# Side-chain swaps in a nanobody against an ArsR-type helix-turn-helix protein

The site on this target, an HTH arsR-type domain-containing protein from unclassified Elusimicrobiota, poses a problem of mixed chemistry. Nonpolar patches on its strands and helices lie among lysines, aspartates and exposed loop backbone, so a binder must cover the former while satisfying the latter. Every structure and binding effect described here is computed rather than measured.

Target sequence: MQYERIFKALSDKTRLRILYVLLKAGKALCICEIMDALQLAHYNISRHMKDLKVTGLVNEKRVGKFIFYALDDSGNRFIKDIIKAVDSIPGNDFRDDMGRLKKRLSLREDNKCVIGILKNGISK

Starting nanobody (VHH): QVQLVESGGGLVQAGGSLRLSCAASERTLSNYPVGWFRQAPGKEREFVAAITSILGRTDYADSVKGRFTISRDNNKNTISLQMNSLKPEDTAVYYCAALSFPFDLRYPEYYDHWGQGTQVTVSS

The predicted pose of the binder on its target:
Amino acid sequence: MQYERIFKALSDKTRLRILYVLLKAGKALCICEIMDALQLAHYNISRHMKDLKVTGLVNEKRVGKFIFYALDDSGNRFIKDIIKAVDSIPGNDFRDDMGRLKKRLSLREDNKCVIGILKNGISK
Amino acid sequence: QVQLVESGGGLVQAGGSLRLSCAASERTLSNYPVGWFRQAPGKEREFVAAITSILGRTDYADSVKGRFTISRDNNKNTISLQMNSLKPEDTAVYYCAALSFPFDLRYPEYYDHWGQGTQVTVSS
């Protein structure tokens, strides 16, 4: 394990926001839900996810046309401790991200992600 | 592969308590989100409680909040469900289940590994 790579991954605000929303959601999120929560474009989220996947902090799984992401602690104690540290960050820094995430998750149909579909002007 | 075994079921008077336990044939239960589900005769399997792998976050069905407590004992590699203030409506076969990718912990169709179940009967 290259521990410096993990710390470099955490030194970016956008990657930290991604980790925080995944952690607080407590379940996998699709890329569109992360895009709406952070208000960032697909390519931006995808770039940061590539970096997070290489560190082992995040796993992905494709289901049909959707890509889902989840935190991965794989039994590694160091990774578990890193995730505990992220969890300890005060919620004020991520309040808007979490508010938008909650709103987006309320739109799931039959527990499935709804990509790019506008319901009452939410994903503009 | 994970083989799950529930224990601790039985007959109890209304208002009483039971403690269910879920153990894995392999030692890695701590790496999985775990859910408890129950099924009464003629009814569909319903969500009871779940606990995440990393931070041990818990979620409960509204019908059991405040009465049931899910917990993880990493030393014993077990997940427990403490059931207090039991009611006849809690009568069911209780199943533990483990989830390899955490799409959503409330829905039984996402769980990959299931125990055989343990009967809980609450008499009035």

Numbering is sequential along each chain and follows no antibody scheme. In the starting binder, Phe101 and Phe103 of CDR3 lie on the target's strands, while Pro102 and Asp104 engage target Ala28 and Lys27, respectively. In CDR2, Ile54, Leu55 and Arg57 meet the target's helices. Each mutant is made from, and compared with, the working design, meaning the best sequence so far.

Mutant 1. The sequence containing Arg57→Ser is predicted to bind the target more loosely. Arg57 forms a salt bridge with target Asp87, hydrogen-bonds to the Leu23 backbone and rests against Lys24. The short serine keeps none of these contacts, which suggests that they outweigh any repulsion between arginine and Lys24. The starting sequence remains the working design.

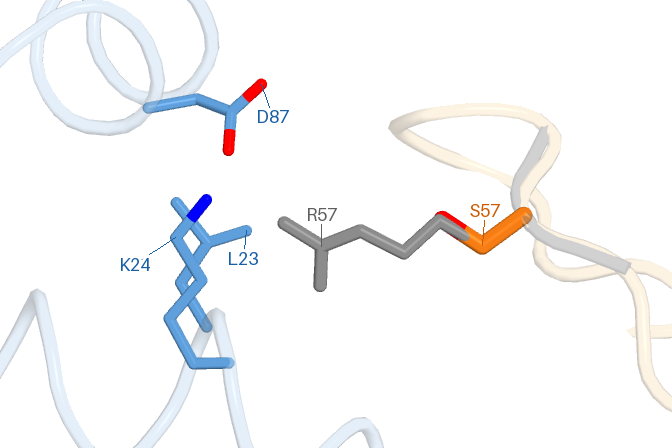
Arg57→Ser near target Leu23, Lys24 and Asp87, with the old side chain gray, the new one orange and target residues blue. Only one of the repeated predictions is pictured each time, with dashes for its possible hydrogen bonds; the discussion ignores those that don't recur across predictions.

Mutant 2. Against the working design, Phe103→Lys likely loses heavily on predicted binding. The phenyl ring covers target Lys61, Val63 and Phe68, whereas the mutant cannot be placed reliably on the target. A positive charge is plausibly unwelcome on a nonpolar patch bordered by a lysine. The swap is dropped.

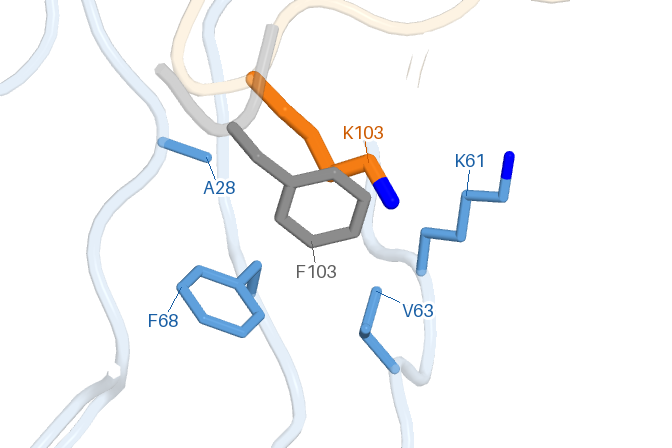
Phe103→Lys with target Ala28, Lys61, Val63 and Phe68.

Mutant 3. The Thr52→Asn mutant's computed binding outperforms that of the working design. In CDR2, threonine only grazes target Gly26, but asparagine hydrogen-bonds to its backbone, probably because the amide reaches farther. Binder Leu55 also gains packing against target Ile83, and binder Asp104 against target Lys27. This mutant becomes the working design.

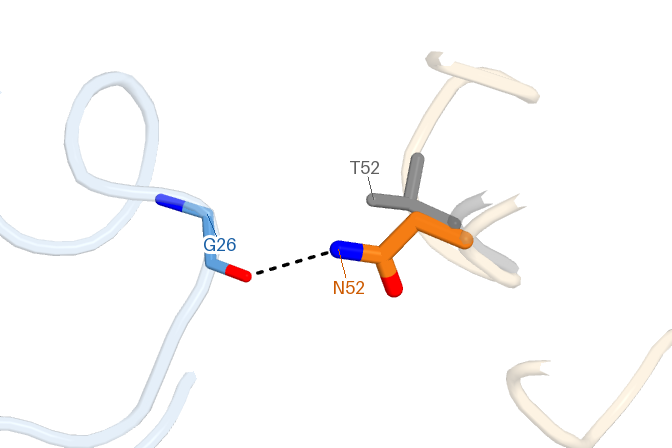
Thr52→Asn beside target Gly26.

Mutant 4. The binder with Asn52→Thr and Pro102→Ser is predicted to underperform the working design by a wide margin. Ser102 keeps the main-chain hydrogen bond to target Ala28 but trades proline's packing on Ala70 for a hydrogen bond to Asp73. CDR2 loses its bonds to the target's Gly26 and Leu23 backbones, along with some nonpolar contact. New CDR1 contacts with target Lys80 and Asp73 apparently fail to compensate, and neither swap is kept.

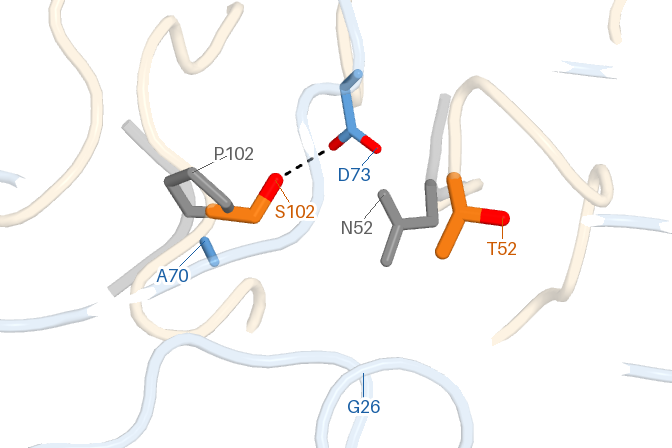
Pro102→Ser and Asn52→Thr with target Gly26, Ala70 and Asp73.

Mutant 5. The binder with Leu55→Gly and Phe103→Gly is expected to bind far less avidly than the working design. Leu55 lies against target Leu23, Ile83, Lys84 and Asp87, and Phe103 against the strands. No dependable complex emerges with the glycines, presumably because they remove packing from both patches and loosen both loops. The pair is discarded.

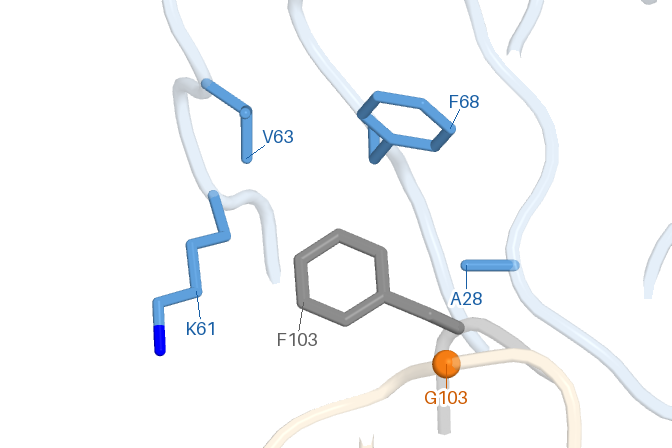
Phe103→Gly, laid onto the earlier design's pose, with target Ala28, Lys61, Val63 and Phe68.

Mutant 6. The sequence containing Asn31→Lys, Asn52→Thr and Pro102→Asn is modelled to bind more loosely. Position 31 of CDR1 only skims the target with either side chain. Thr52 gives up the hydrogen bond to target Gly26, while Asn102 makes one there, leans on Lys27 and retains the Ala28 bond. Lost packing on target Ala70 and Ile83 may account for the decline, although no single swap can be blamed. The working design stands.

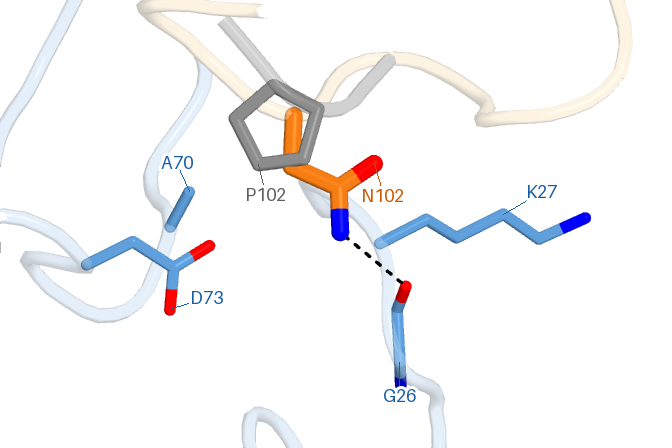
Pro102→Asn with target Gly26, Lys27, Ala70 and Asp73.

Mutant 7. Against the working design, the combination of Val34→Ile, Pro102→Gly and Phe103→Ile likely loses a great deal of predicted binding. Val34 has no stable contact with the target, whereas Pro102 and Phe103 both sit on its strands. The mutant's placement is uncertain. Glycine may relax a loop that proline holds in shape, and branched isoleucine may fit poorly where a flat ring lies. All three are dropped.

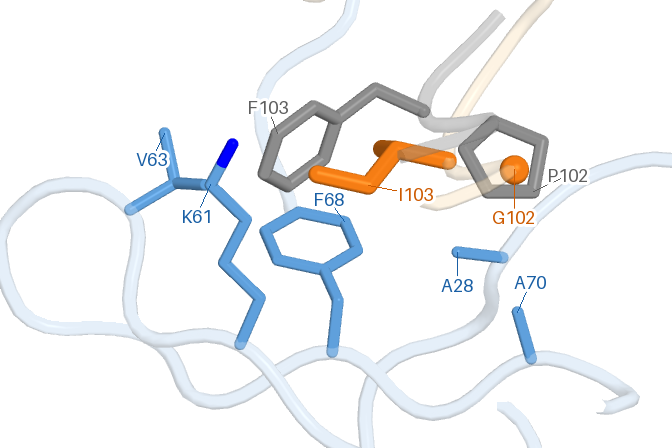
Phe103→Ile and Pro102→Gly with target Ala28, Lys61, Val63, Phe68 and Ala70.

Mutant 8. With Leu55→Asp and Phe101→Trp, computed binding falls far below that of the working design. Phe101 nestles among target Ala28, Asn59, Glu60, Lys61, Phe68 and Ala70, and Leu55 touches target Asp87. The mutant yields no trustworthy binding geometry. Aspartate could be repelled by Asp87 and tryptophan could crowd the strands, but the effects cannot be separated here. Neither swap is retained.

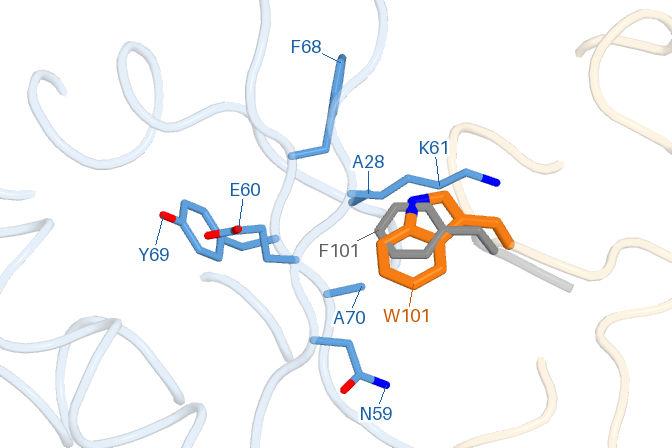
Phe101→Trp among target Ala28, Asn59 to Lys61, and Phe68 to Ala70.

Mutant 9. The binder with Asp104→Glu matches the working design in predicted binding. Both acids form a salt bridge with target Lys27, and the longer glutamate also pairs with Arg108 and touches Asn111. The added contacts bring no evident gain, perhaps because ordering and desolvating a flexible side chain offsets them. Asp104 stays.

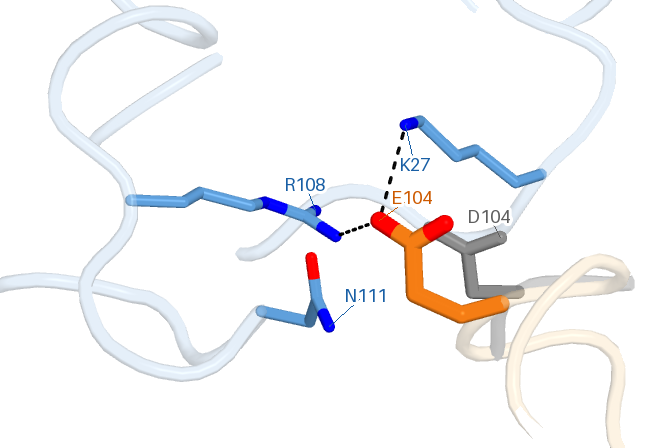
Asp104→Glu with target Lys27, Arg108 and Asn111.

Mutant 10. The binder with Asn31→Lys, Phe101→Thr and Phe103→Gln is expected to bind much less avidly than the working design. Asn31 is peripheral, but the two rings supply most of the packing on the target's strands. With polar residues in their place, no convincing complex is found, consistent with a need for nonpolar cover there. The mutant is set aside.

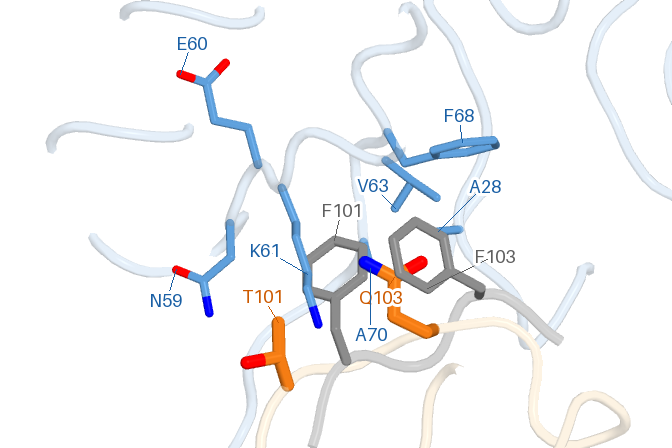
Phe101→Thr and Phe103→Gln with target residues including Lys61, Val63, Phe68 and Ala70.

Mutant 11. The sequence containing Leu55→Asp, Phe101→Trp and Phe103→Trp is predicted to bind far more loosely. The original residues span the target's helical and strand patches, and the mutant has no reliable position on either. Retaining aromatic rings is thus insufficient in this combination, where extra bulk or a charge near target Asp87 could be responsible. The working design is unchanged.

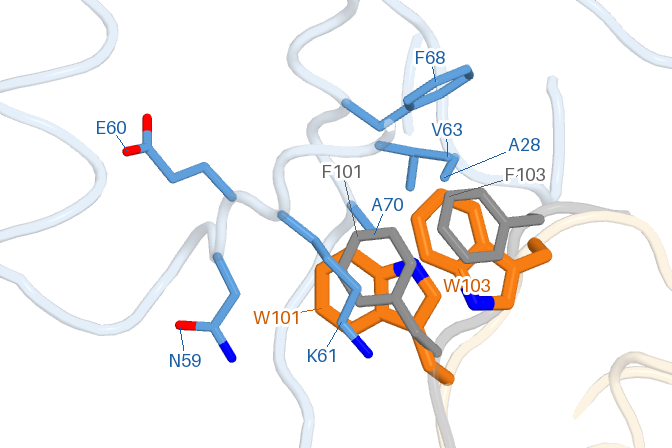
Phe101→Trp and Phe103→Trp with target residues including Ala28, Lys61, Val63 and Phe68.

Mutant 12. Against the working design, the combination of Asn31→Ser, Gly56→Asp and Phe103→Met likely wins on predicted binding. Position 31 still only brushes target Ser74 and Gly75, and position 56 makes no lasting contact before or after. Met103, flexible and nonpolar, keeps target Val63 and Phe68 covered but leaves Lys61. These contacts do not explain the gain. All three swaps enter the working design.

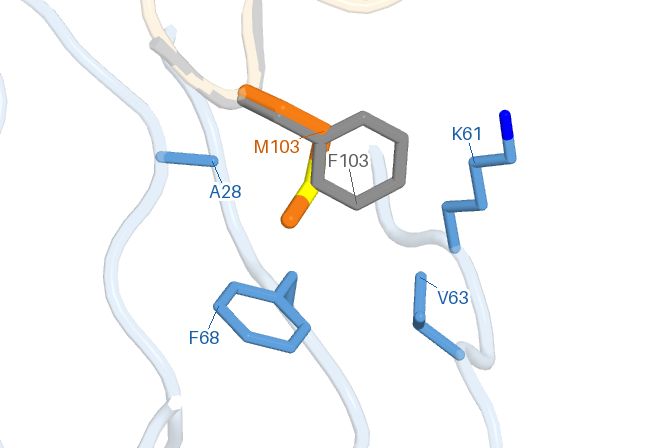
Phe103→Met with target Ala28, Lys61, Val63 and Phe68.

Mutant 13. With Ser100→Asn and Pro102→Arg, computed binding parallels that of the working design. Neither residue at position 100 steadily engages the target. Arg102 preserves the main-chain bond to target Ala28 and exchanges packing on Ala70 for salt bridges with Asp72 and Asp73, possibly an even trade. The pair is not adopted.

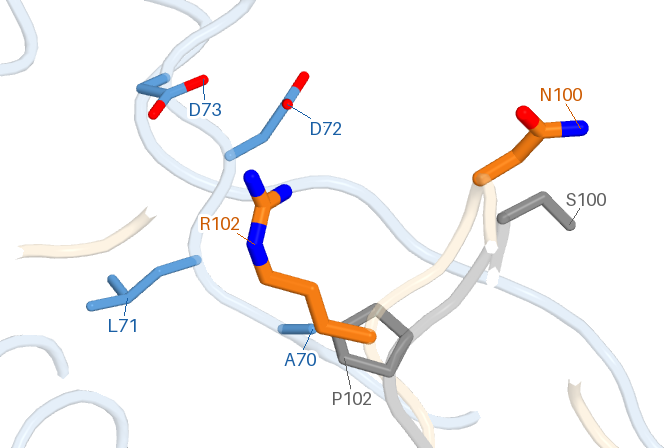
Pro102→Arg and Ser100→Asn with target Ala70, Leu71, Asp72 and Asp73.

Mutant 14. The binder with Phe101→Trp is predicted to underperform the working design. Tryptophan touches the same target residues as phenylalanine, while binder Met103 loses contact with target Val63. The larger ring therefore seems to displace its neighbour without gaining a partner of its own. Phe101 stays.

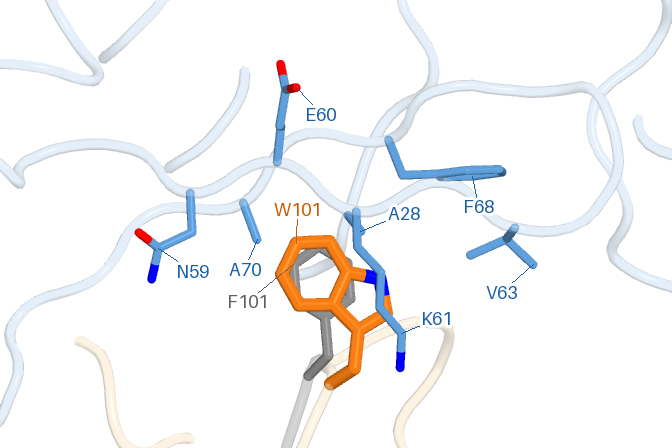
Phe101→Trp with target residues including Asn59, Lys61, Val63 and Phe68.

Mutant 15. The binder with Asn52→Thr and Pro102→Arg is expected to bind more avidly than the working design. Asn52 by now only grazes target Gly26, so losing that contact probably costs little. Arg102 leaves target Ala70, keeps the Ala28 bond, lies along Lys27 and forms a salt bridge with Asp73. Binder Pro33 and Ser53 also engage Asp73, and the binder's Ser30 backbone bonds to target Lys80, although binder Ile54 and Leu55 shed some packing. Since Arg102 only ties in mutant 13, the gain may depend on the combination. Both swaps are kept.

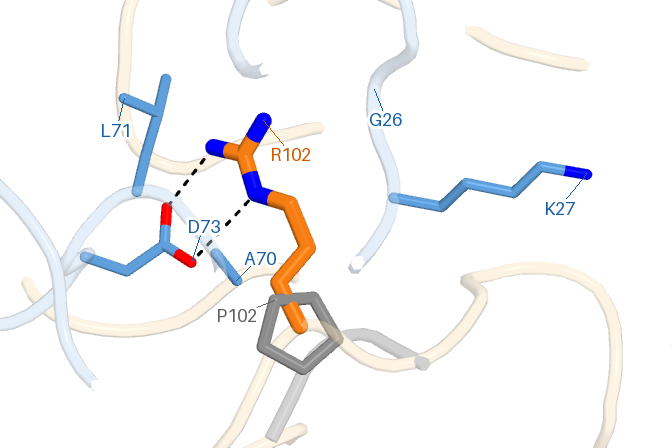
Pro102→Arg with target Gly26, Lys27, Ala70, Leu71 and Asp73.

Mutant 15 is the best design overall, with a confidently modelled interface and far better predicted binding than the start. Its net changes are Asn31→Ser, Gly56→Asp, Pro102→Arg and Phe103→Met.

Final sequence: QVQLVESGGGLVQAGGSLRLSCAASERTLSSYPVGWFRQAPGKEREFVAAITSILDRTDYADSVKGRFTISRDNNKNTISLQMNSLKPEDTAVYYCAALSFRMDLRYPEYYDHWGQGTQVTVSS

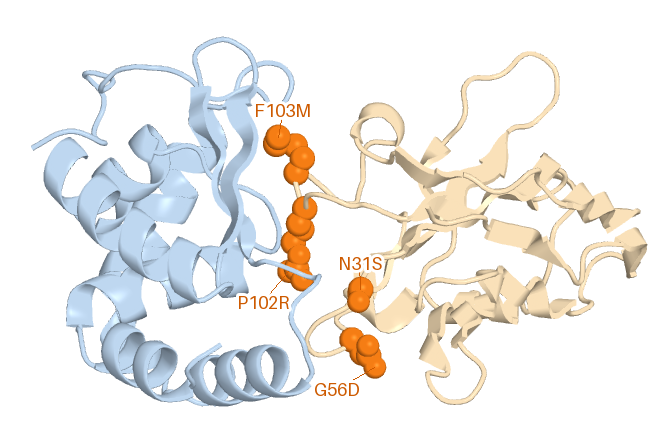
The final complex, with the target pale blue, the binder pale orange and side chains that differ from the start as orange spheres.

For this target, the predictions favor moderately sized nonpolar side chains over the strands, with phenylalanine at binder position 101 and methionine or phenylalanine at 103. Between them, position 102 bonds through its main chain to target Ala28, and accommodates proline or an arginine that reaches target Asp73, the latter faring best alongside binder Thr52. The favored designs also keep Leu55 on the target's helices, Arg57 opposite target Asp87, and an acid at 104 opposite target Lys27. Single swaps argue against serine at 57, tryptophan at 101 and lysine at 103. Combined swaps argue, less directly, against glycine or aspartate at 55, threonine at 101, glycine or small polar residues at 102, and glycine, glutamine, isoleucine or tryptophan at 103.